The target is a PadR-family transcription regulator N-terminal domain-containing protein from the Bacteroidota/Chlorobiota group.

Target sequence: MPLITRTEEIILTAIIILKGNAYGITIRDYIKKVTGEEWSFANIYDPLNKLTQKEYVRKIEGEPTPERGGRRKILYEITKDGMLALKEIQEVNKTILFDLQNTAFGKL

Starting minibinder sequence: QSITFKEIMKAVEDYIKNPETFEELKKIMKKADPGLKKRVEDIVKEILLDYGYSEEVIEELLKDQ

The predicted pose of the binder on its target:
Amino acid sequence: MPLITRTEEIILTAIIILKGNAYGITIRDYIKKVTGEEWSFANIYDPLNKLTQKEYVRKIEGEPTPERGGRRKILYEITKDGMLALKEIQEVNKTILFDLQNTAFGKL
Amino acid sequence: QSITFKEIMKAVEDYIKNPETFEELKKIMKKADPGLKKRVEDIVKEILLDYGYSEEVIEELLKDQ
């Protein structure tokens, strides 16, 4: 039962939030918005490739646009298996937060 | 000697920030391991198209690979 990594969790979350407008640029922009950190292309595309290989995301071709000379954008979409993997790590996160709440750290 | 995926992605970022590094990116792309090469070329093309580069630039980058 390998859990997804922290990086994969953040990428899957970005894909859900972006609602069918998820590609490298918008994913990086979302991550910068929530973390304050501009991720490298390696930190974006390596986990996207791994998630695609696991079939947790899939690539789809978006609508052609005049700005790109009629070329289609590659968009990322979360799969049902990706949703289940994200739910699994979220249950782990909930357990960790529950265990922390009555410690000195949790009362900060 | 092999060039890693991380090193290639850094070179693409550098090229986008400073187009004068195109020849350096091209040199780095030639050093990619054959097993990595197909995946890397697809990803590099995806990135450059997203940033508005022409297919002519992408073809020049990837020729002789």

Every structure described here, and every gain, loss or tie in binding, is computed rather than measured.

Changing the binder by Phe5Leu + Lys6Arg + Asp50Ser is predicted to diminish binding sharply, and no reliable pose emerges. In the starting design, Phe5 rests against target Tyr45 and Asp46, Lys6 meets target Ala42, and Asp50 forms a salt bridge with target Arg68. Leucine offers less surface than phenylalanine and serine has no charge, so either could contribute to the loss.

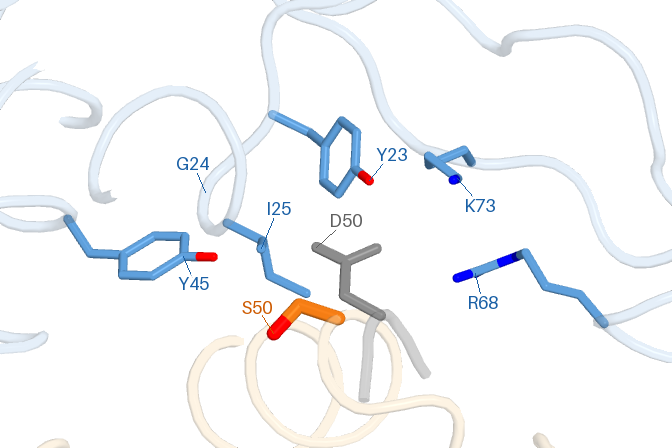
Asp50Ser laid onto the earlier pose near target Tyr23, Ile25 and Arg68, with the old side chain gray, the new one orange and target residues blue. These views use one predicted model apiece and draw its polar contacts as dashes; the discussion ignores those that don't recur across predictions.

With Glu46Asp + Ile47Tyr + Glu55Val, the design is expected to be a much weaker binder than the start, and its placement is uncertain. Ile47, in the third helix, originally fits against target Phe41 and Tyr45, where tyrosine may be too bulky. Aspartate may also fall short of the hydrogen bond that Glu46 makes to target Tyr76.

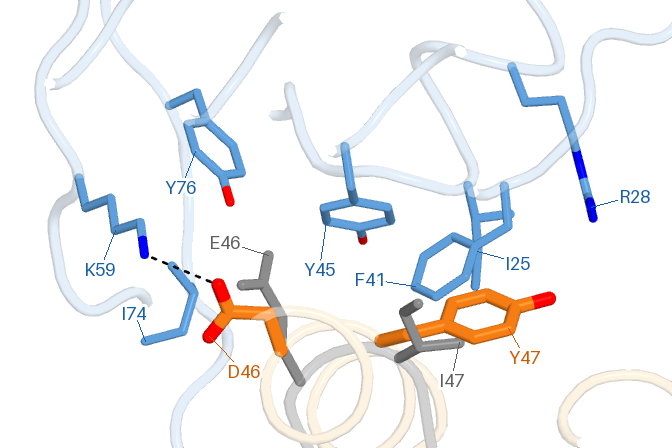
Glu46Asp and Ile47Tyr near target Phe41, Tyr45 and Tyr76.

Phe5Leu + Asp50Gln + Tyr53His is predicted to bind far worse than the start, with no dependable pose. Glutamine cannot keep the salt bridge from Asp50 to target Arg68, while the loop residue Tyr53 only grazes target Arg71 to begin with. Phe5Leu recurs here, so the two failures cannot be assigned to position 50 alone.

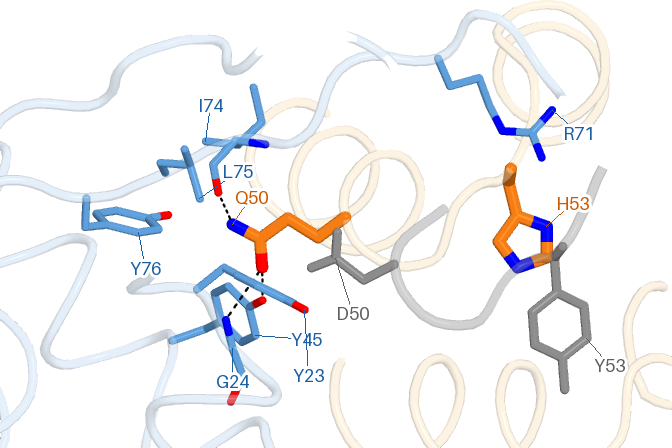
Asp50Gln and Tyr53His near target Tyr23, Tyr45 and Arg71.

Phe5Leu + Glu13Asp + Ile16Thr, all in the first helix, is predicted to diminish binding greatly. In the start, Glu13 hydrogen-bonds to the backbone of target Phe41, and Ile16 lies against the same residue. A shorter acid and a more polar neighbor could loosen that hold, although the model finds no convincing pose to confirm it.

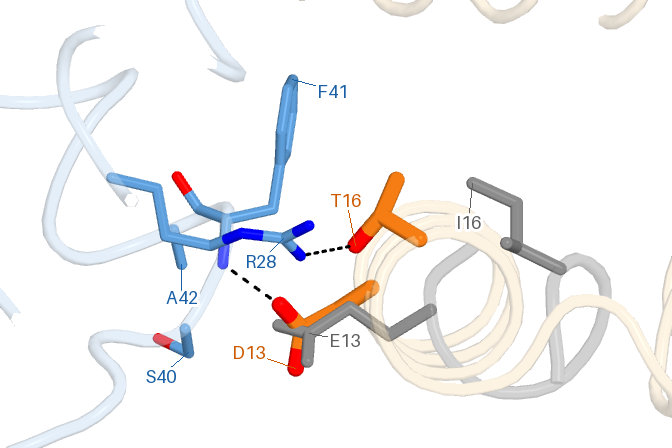
Glu13Asp and Ile16Thr near target Ser40 and Phe41.

The design carrying Glu13Met + Glu46Met + Asp50Met is expected to be a far weaker binder than the start, and it docks differently. Met13 loses touch with the target, Met46 moves from target Ile74 and Tyr76 to Phe41 and Ala42, and Met50 makes backbone hydrogen bonds with target Gly24 and Ile25. The acids' polar contacts may help set the binder's orientation, a role that oily methionine fills poorly.

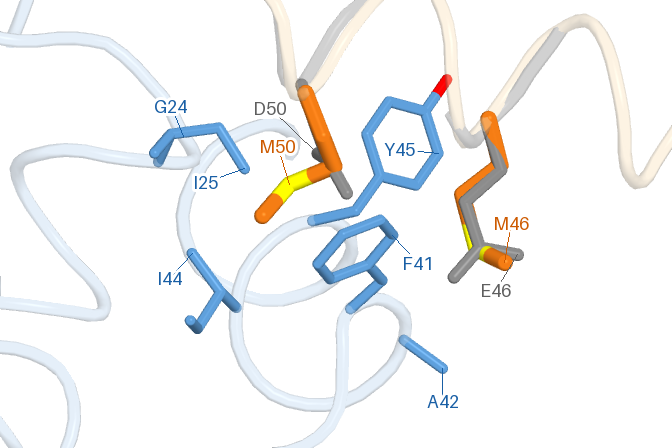
Asp50Met and Glu46Met, with the old binder laid onto the new pose, near target Gly24, Ile25 and Phe41.

Phe5Glu + Ile43Met + Glu46Lys is predicted to bind much worse than the start and cannot be placed with confidence. Glutamate puts a negative charge where Phe5 meets target Asp46, and lysine puts a positive one near target Lys59, so repulsion is plausible at both sites. Methionine also replaces the compact Ile43 against target Tyr45 with a more flexible chain.

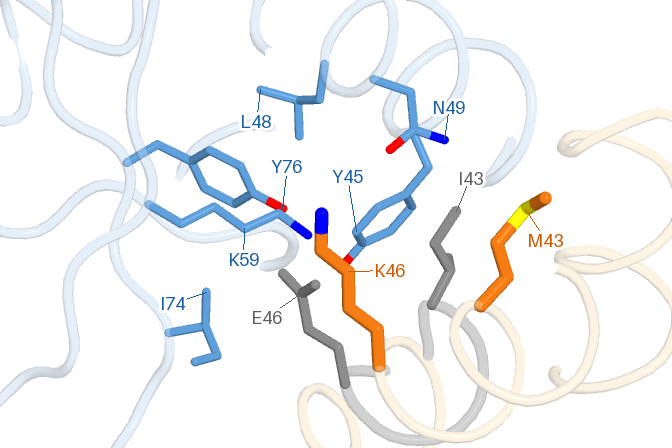
Glu46Lys and Ile43Met laid onto the earlier pose near target Tyr45, Lys59 and Tyr76.

For Met9Trp + Glu46Trp + Leu49Ser, the prediction is much weaker binding than the start, without a trustworthy pose. Met9 originally sits against target Phe41 and Ala42, and Glu46 against target Ile74 and Tyr76. Tryptophan may overfill either space, while serine offers little to replace the contact between Leu49 and target Arg71.

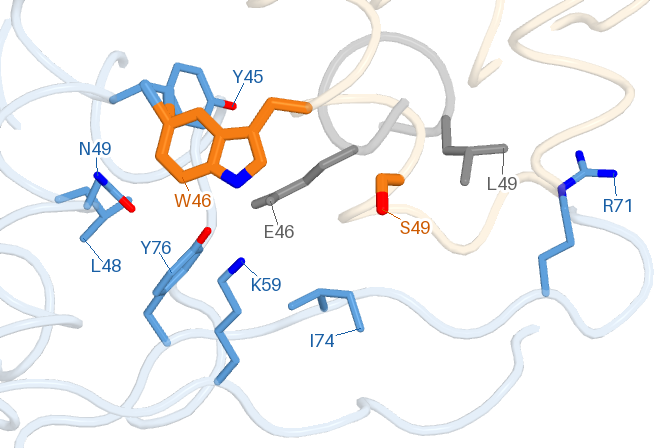
Glu46Trp and Leu49Ser near target Tyr45, Arg71 and Ile74.

Met9Ile + Glu13Ser + Asp50Trp is expected to bind far worse than the start, and its position is unresolved. Serine probably cannot reach the backbone of target Phe41 as Glu13 does. Tryptophan removes the charge of Asp50 and brings a large ring to the space beside target Tyr23 and Ile25.

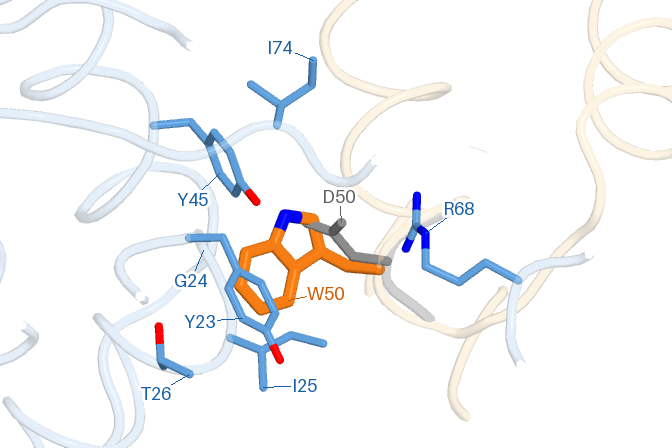
Asp50Trp laid onto the earlier pose near target Tyr23, Gly24 and Ile25.

Lys6Asn + Met29Tyr + Asp42Glu is predicted to boost binding over the start, and this design becomes the current lead. Asn6 only brushes target Ala42, and positions 29 and 42 have no lasting target contact before or after. Elsewhere, binder Arg39 gains a salt bridge to target Asp46, though it also nears the like charge of target Lys50. Phe5 shifts from target Tyr45 toward Ala42, Met9 leaves target Phe41, and Glu13 loses its hydrogen bond to that residue's backbone. These mixed shifts do not clearly explain the gain.

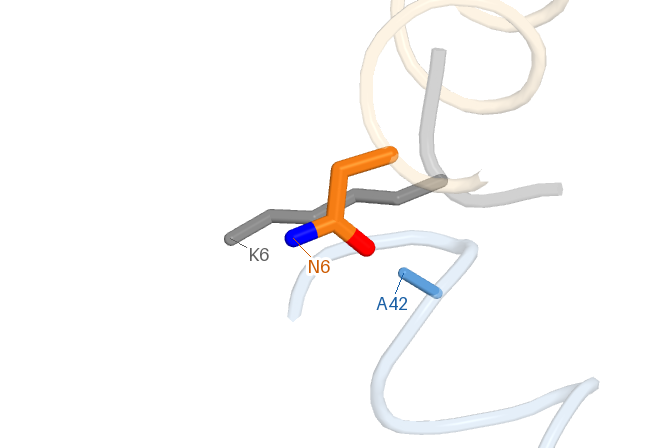
Lys6Asn beside target Ala42.

Adding Lys45Arg + Glu46Val + Leu49Ile gives a design expected to be a stronger binder, and it takes over as the current lead. Valine gives up the salt bridge to target Lys59 and the hydrogen bond to target Tyr76, and nestles against target Tyr45 and Ile74. Ile49 lies against target Arg72 and Ile74, whereas Leu49 offered a backbone hydrogen bond to target Arg68. Arg45 stays clear of the target.

Binder Glu42 now pairs with target Lys59, and Asp50 gains a hydrogen bond to the backbone of target Ile74. Compact, branched side chains seem to suit this patch, perhaps because a neighboring acid takes over the salt bridge.

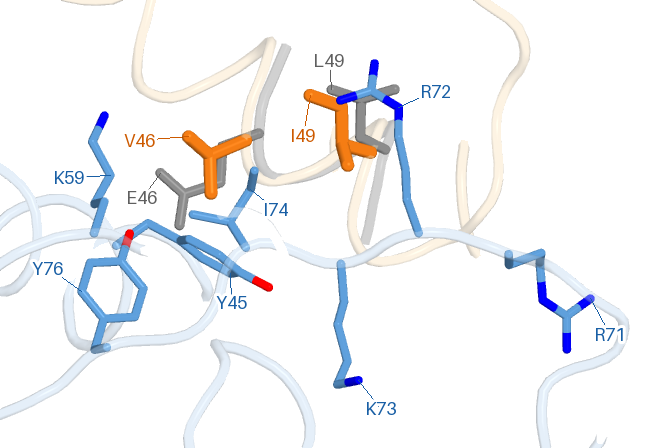
Glu46Val and Leu49Ile near target Tyr45, Lys59, Arg72 and Ile74.

Gln1Ser + Lys38Arg + Glu55Asp is predicted to leave binding about the same, so the current lead stays. Positions 1 and 38 do not engage the target in either form. In the fourth helix, Asp55 keeps the salt bridge that Glu55 makes to target Arg72, suggesting that either acid is long enough.

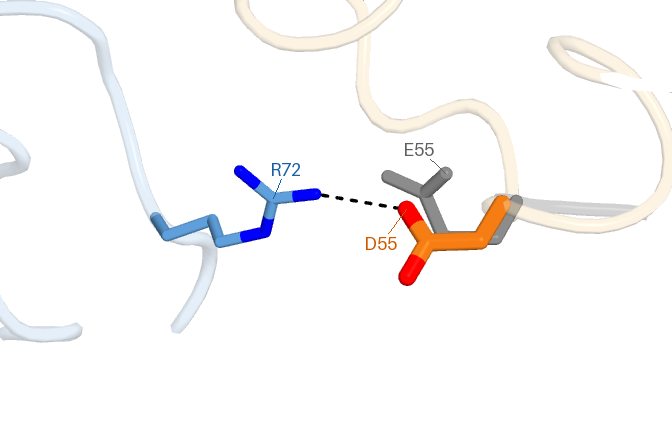
Glu55Asp beside target Arg72.

Predicted binding is essentially unchanged by Gly35Ala + Val57Ile + Glu59Lys, and these changes are not kept. None of these positions holds a contact with the target before or after. Binder Arg45 comes near the like charge of target Arg72, with no evident net cost.

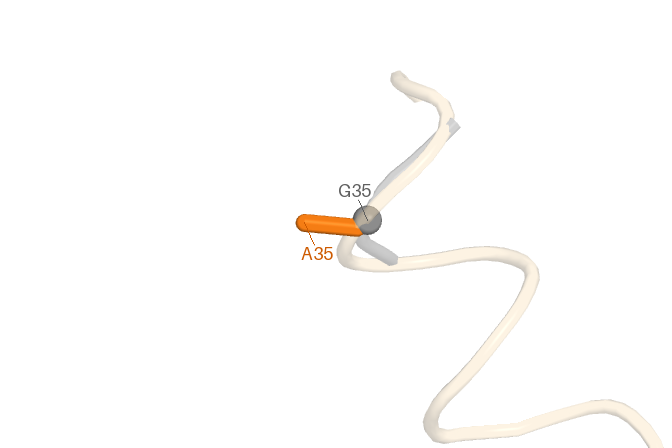
Gly35Ala, with no target residue close enough to be drawn.

Glu13Asn + Ile43Phe + Glu55Gln is predicted to bind worse than the current lead. Asn13 reduces a salt bridge with target Arg28 to a hydrogen bond, and Gln55 loses the bridge to target Arg72. Phe43 adds target Asp46 to the contacts that isoleucine has with Tyr45 and Asn49, but binder Glu42 parts from target Lys59 and Val46 from target Ile74. The lost charge pairs may outweigh the gains, which include a bridge from binder Lys17 to target Glu38.

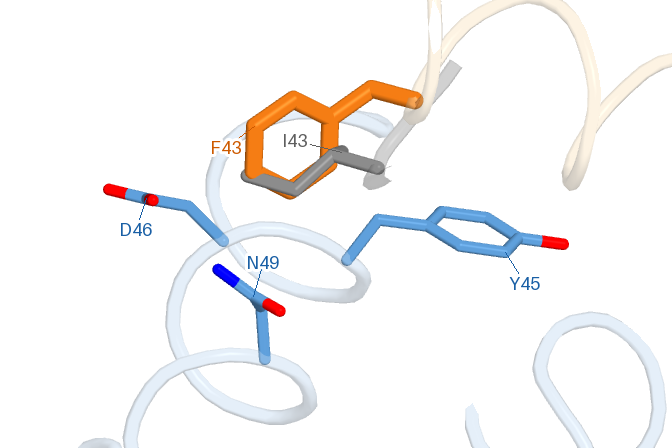
Ile43Phe near target Tyr45, Asp46 and Asn49.

Ile16Val + Ile28Leu + Asp33Ser is predicted to bind better, making this design the current lead. Val16 still touches target Phe41, while positions 28 and 33 remain out of contact. Binder Glu13 recovers its hydrogen bond to the backbone of target Phe41. The smaller valine may let the first helix settle more favorably, though the other changes could act through the binder's fold.

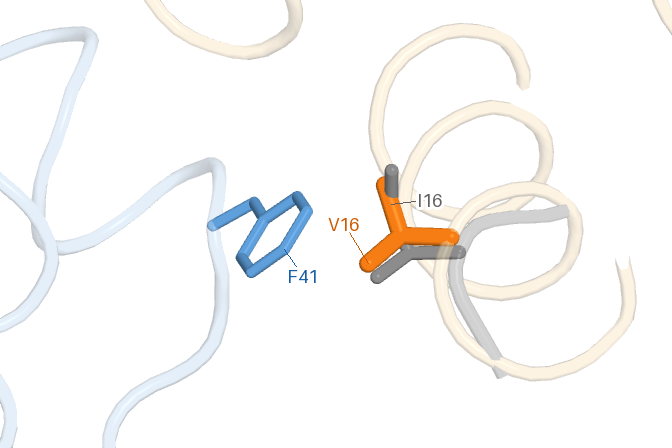
Ile16Val beside target Phe41.

Glu42Asp + Val46Leu + Ile49Glu is expected to be a weaker binder than the current lead. The shorter Asp42 loses the salt bridge to target Lys59, while Leu46 keeps valine's partners. Glu49 abandons target Arg72 and Ile74 for a backbone hydrogen bond to target Arg68, and binder Asp50 loses its hydrogen bonds to target Lys73 and Ile74. A hydrophobic residue at 49 may therefore help hold its neighbor in place.

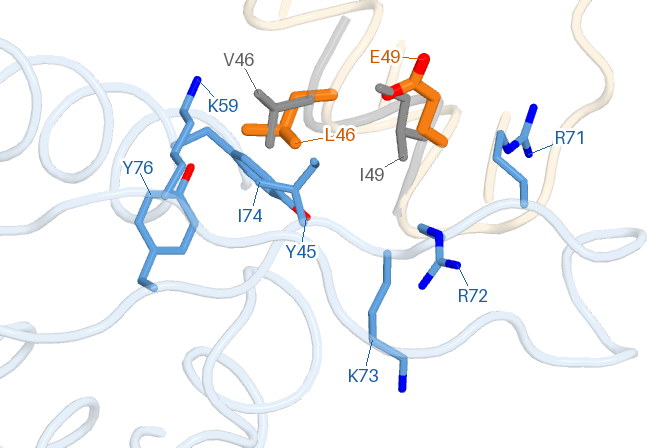
Val46Leu and Ile49Glu near target Tyr45, Arg72, Lys73 and Ile74.

Relative to the current lead, Glu13Asp + Arg39Thr + Asp50Asn is predicted to diminish binding greatly. Asp13 still pairs with target Arg28 but loses the hydrogen bond to the backbone of target Phe41, and Thr39 forfeits the salt bridge to target Asp46. Asn50 keeps a hydrogen bond to the backbone of target Ile74 but loses those to target Gly24, Tyr45 and Lys73. Despite its similar shape, an amide appears to be a poor substitute for a carboxylate that accepts hydrogen bonds through both oxygens.

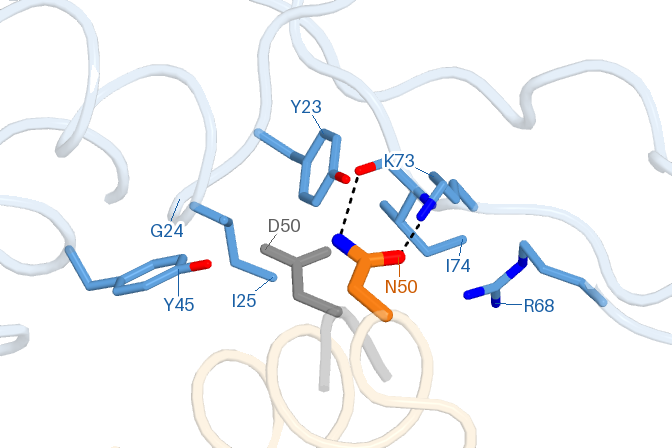
Asp50Asn near target Gly24, Tyr45, Lys73 and Ile74.

Glu13Asp + Glu42Asp + Ile43Met is predicted to bind much worse than the current lead. Asp13 again keeps target Arg28 but misses the backbone of target Phe41, and Asp42 again lets go of target Lys59. Met43 retains isoleucine's contacts and adds target Asp46. The charges are unchanged, so the reach of the acids seems to matter, although methionine may share the blame.

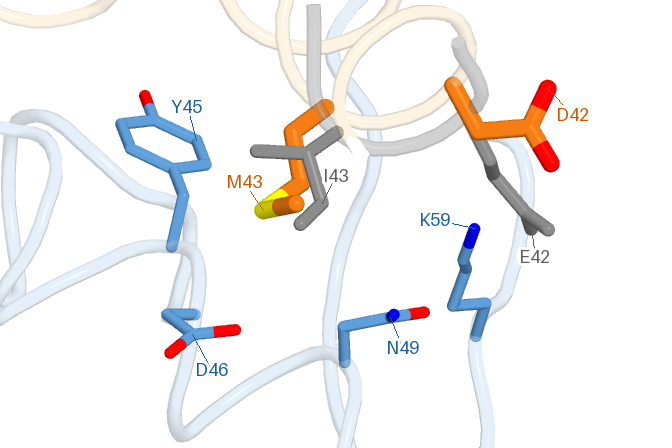
Ile43Met and Glu42Asp near target Tyr45, Asn49 and Lys59.

With Ile43His + Ile47Asp + Tyr51Val, the design is expected to be far weaker than the current lead, and no credible pose is found. The original residues form a stripe along the third helix that covers target Tyr45, Phe41 and Ile25. Histidine adds polarity, aspartate would bury a charge against aromatic rings, and valine shrinks the stripe's end, all plausible costs.

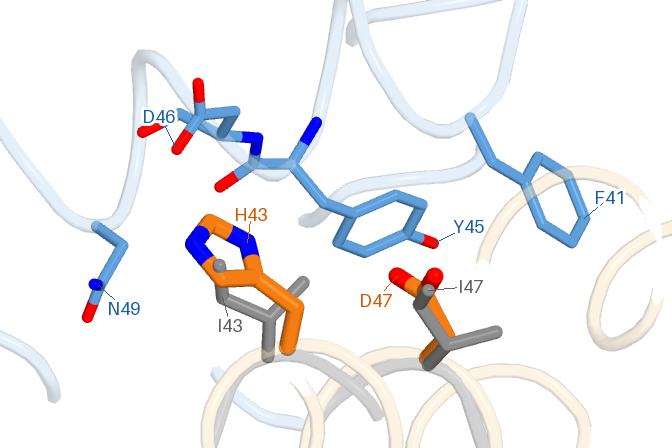
Ile43His and Ile47Asp laid onto the earlier pose near target Phe41 and Tyr45.

Met9Ile + Ile43Val + Asp50Pro is predicted to bind far worse than the current lead, with no well-defined placement. Proline cannot reproduce the side-chain hydrogen bonds of Asp50 and may distort the third helix. The other changes could weaken the contacts of Met9 with target Ala42 and of Ile43 with target Tyr45 and Asn49.

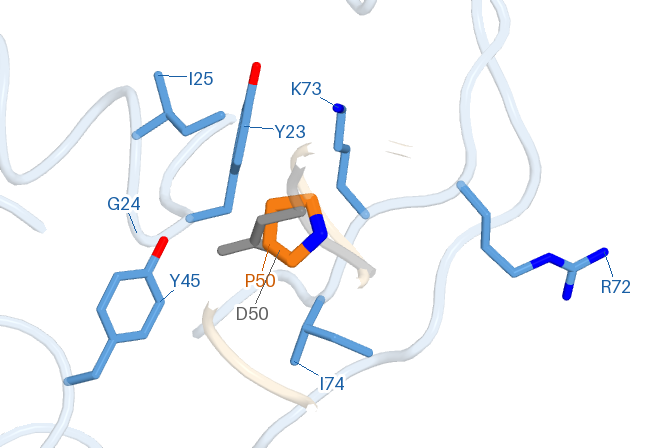
Asp50Pro laid onto the earlier pose near target Gly24, Tyr45 and Ile74.

The best design overall carries Lys6Asn + Ile16Val + Ile28Leu + Met29Tyr + Asp33Ser + Asp42Glu + Lys45Arg + Glu46Val + Leu49Ile. It is predicted to bind far better than the start, with a confidently modelled interface.

Final sequence: QSITFNEIMKAVEDYVKNPETFEELKKLYKKASPGLKKRVEEIVRVILIDYGYSEEVIEELLKDQ

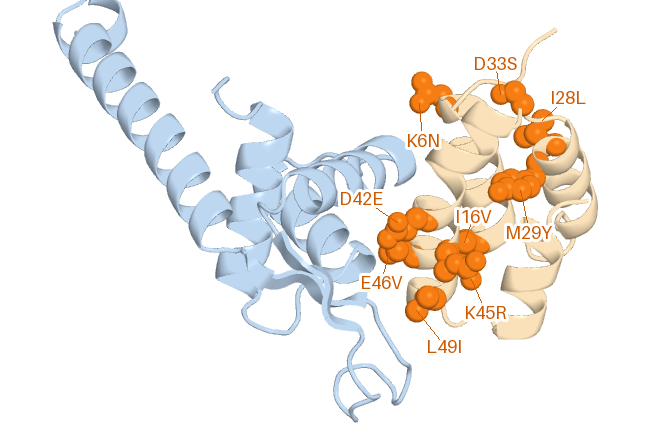
The final complex, with the target pale blue, the binder pale orange and side chains that differ from the start as orange spheres.

Because the changes came in groups, the preference at any single position is an inference. The predictions favor a hydrophobic face on the binder's first and third helices. Val12, Val16, Ile47 and Tyr51 gather around target Phe41, while Ile43, Val46 and Ile47 cover target Tyr45. Val46 and Ile49 supply compact, branched side chains against target Ile74, and Phe5 and Met9 extend the face to target Asp46 and Ala42.

Around that face, the predictions favor charged side chains of the right length. Aspartate suits binder position 50, where it hydrogen-bonds to target Tyr45 and the backbones of target Gly24 and Ile74; every design replacing it is predicted to bind far worse. Glutamate at 13 reaches both target Arg28 and the backbone of target Phe41, glutamate at 42 reaches target Lys59, and arginine at 39 pairs with target Asp46. Position 55 appears to accept either acid. The changes to avoid, on these predictions, are shortening the glutamates at 13 and 42, neutralizing the acids at 13 and 50, and bringing charge or large new rings into the hydrophobic face.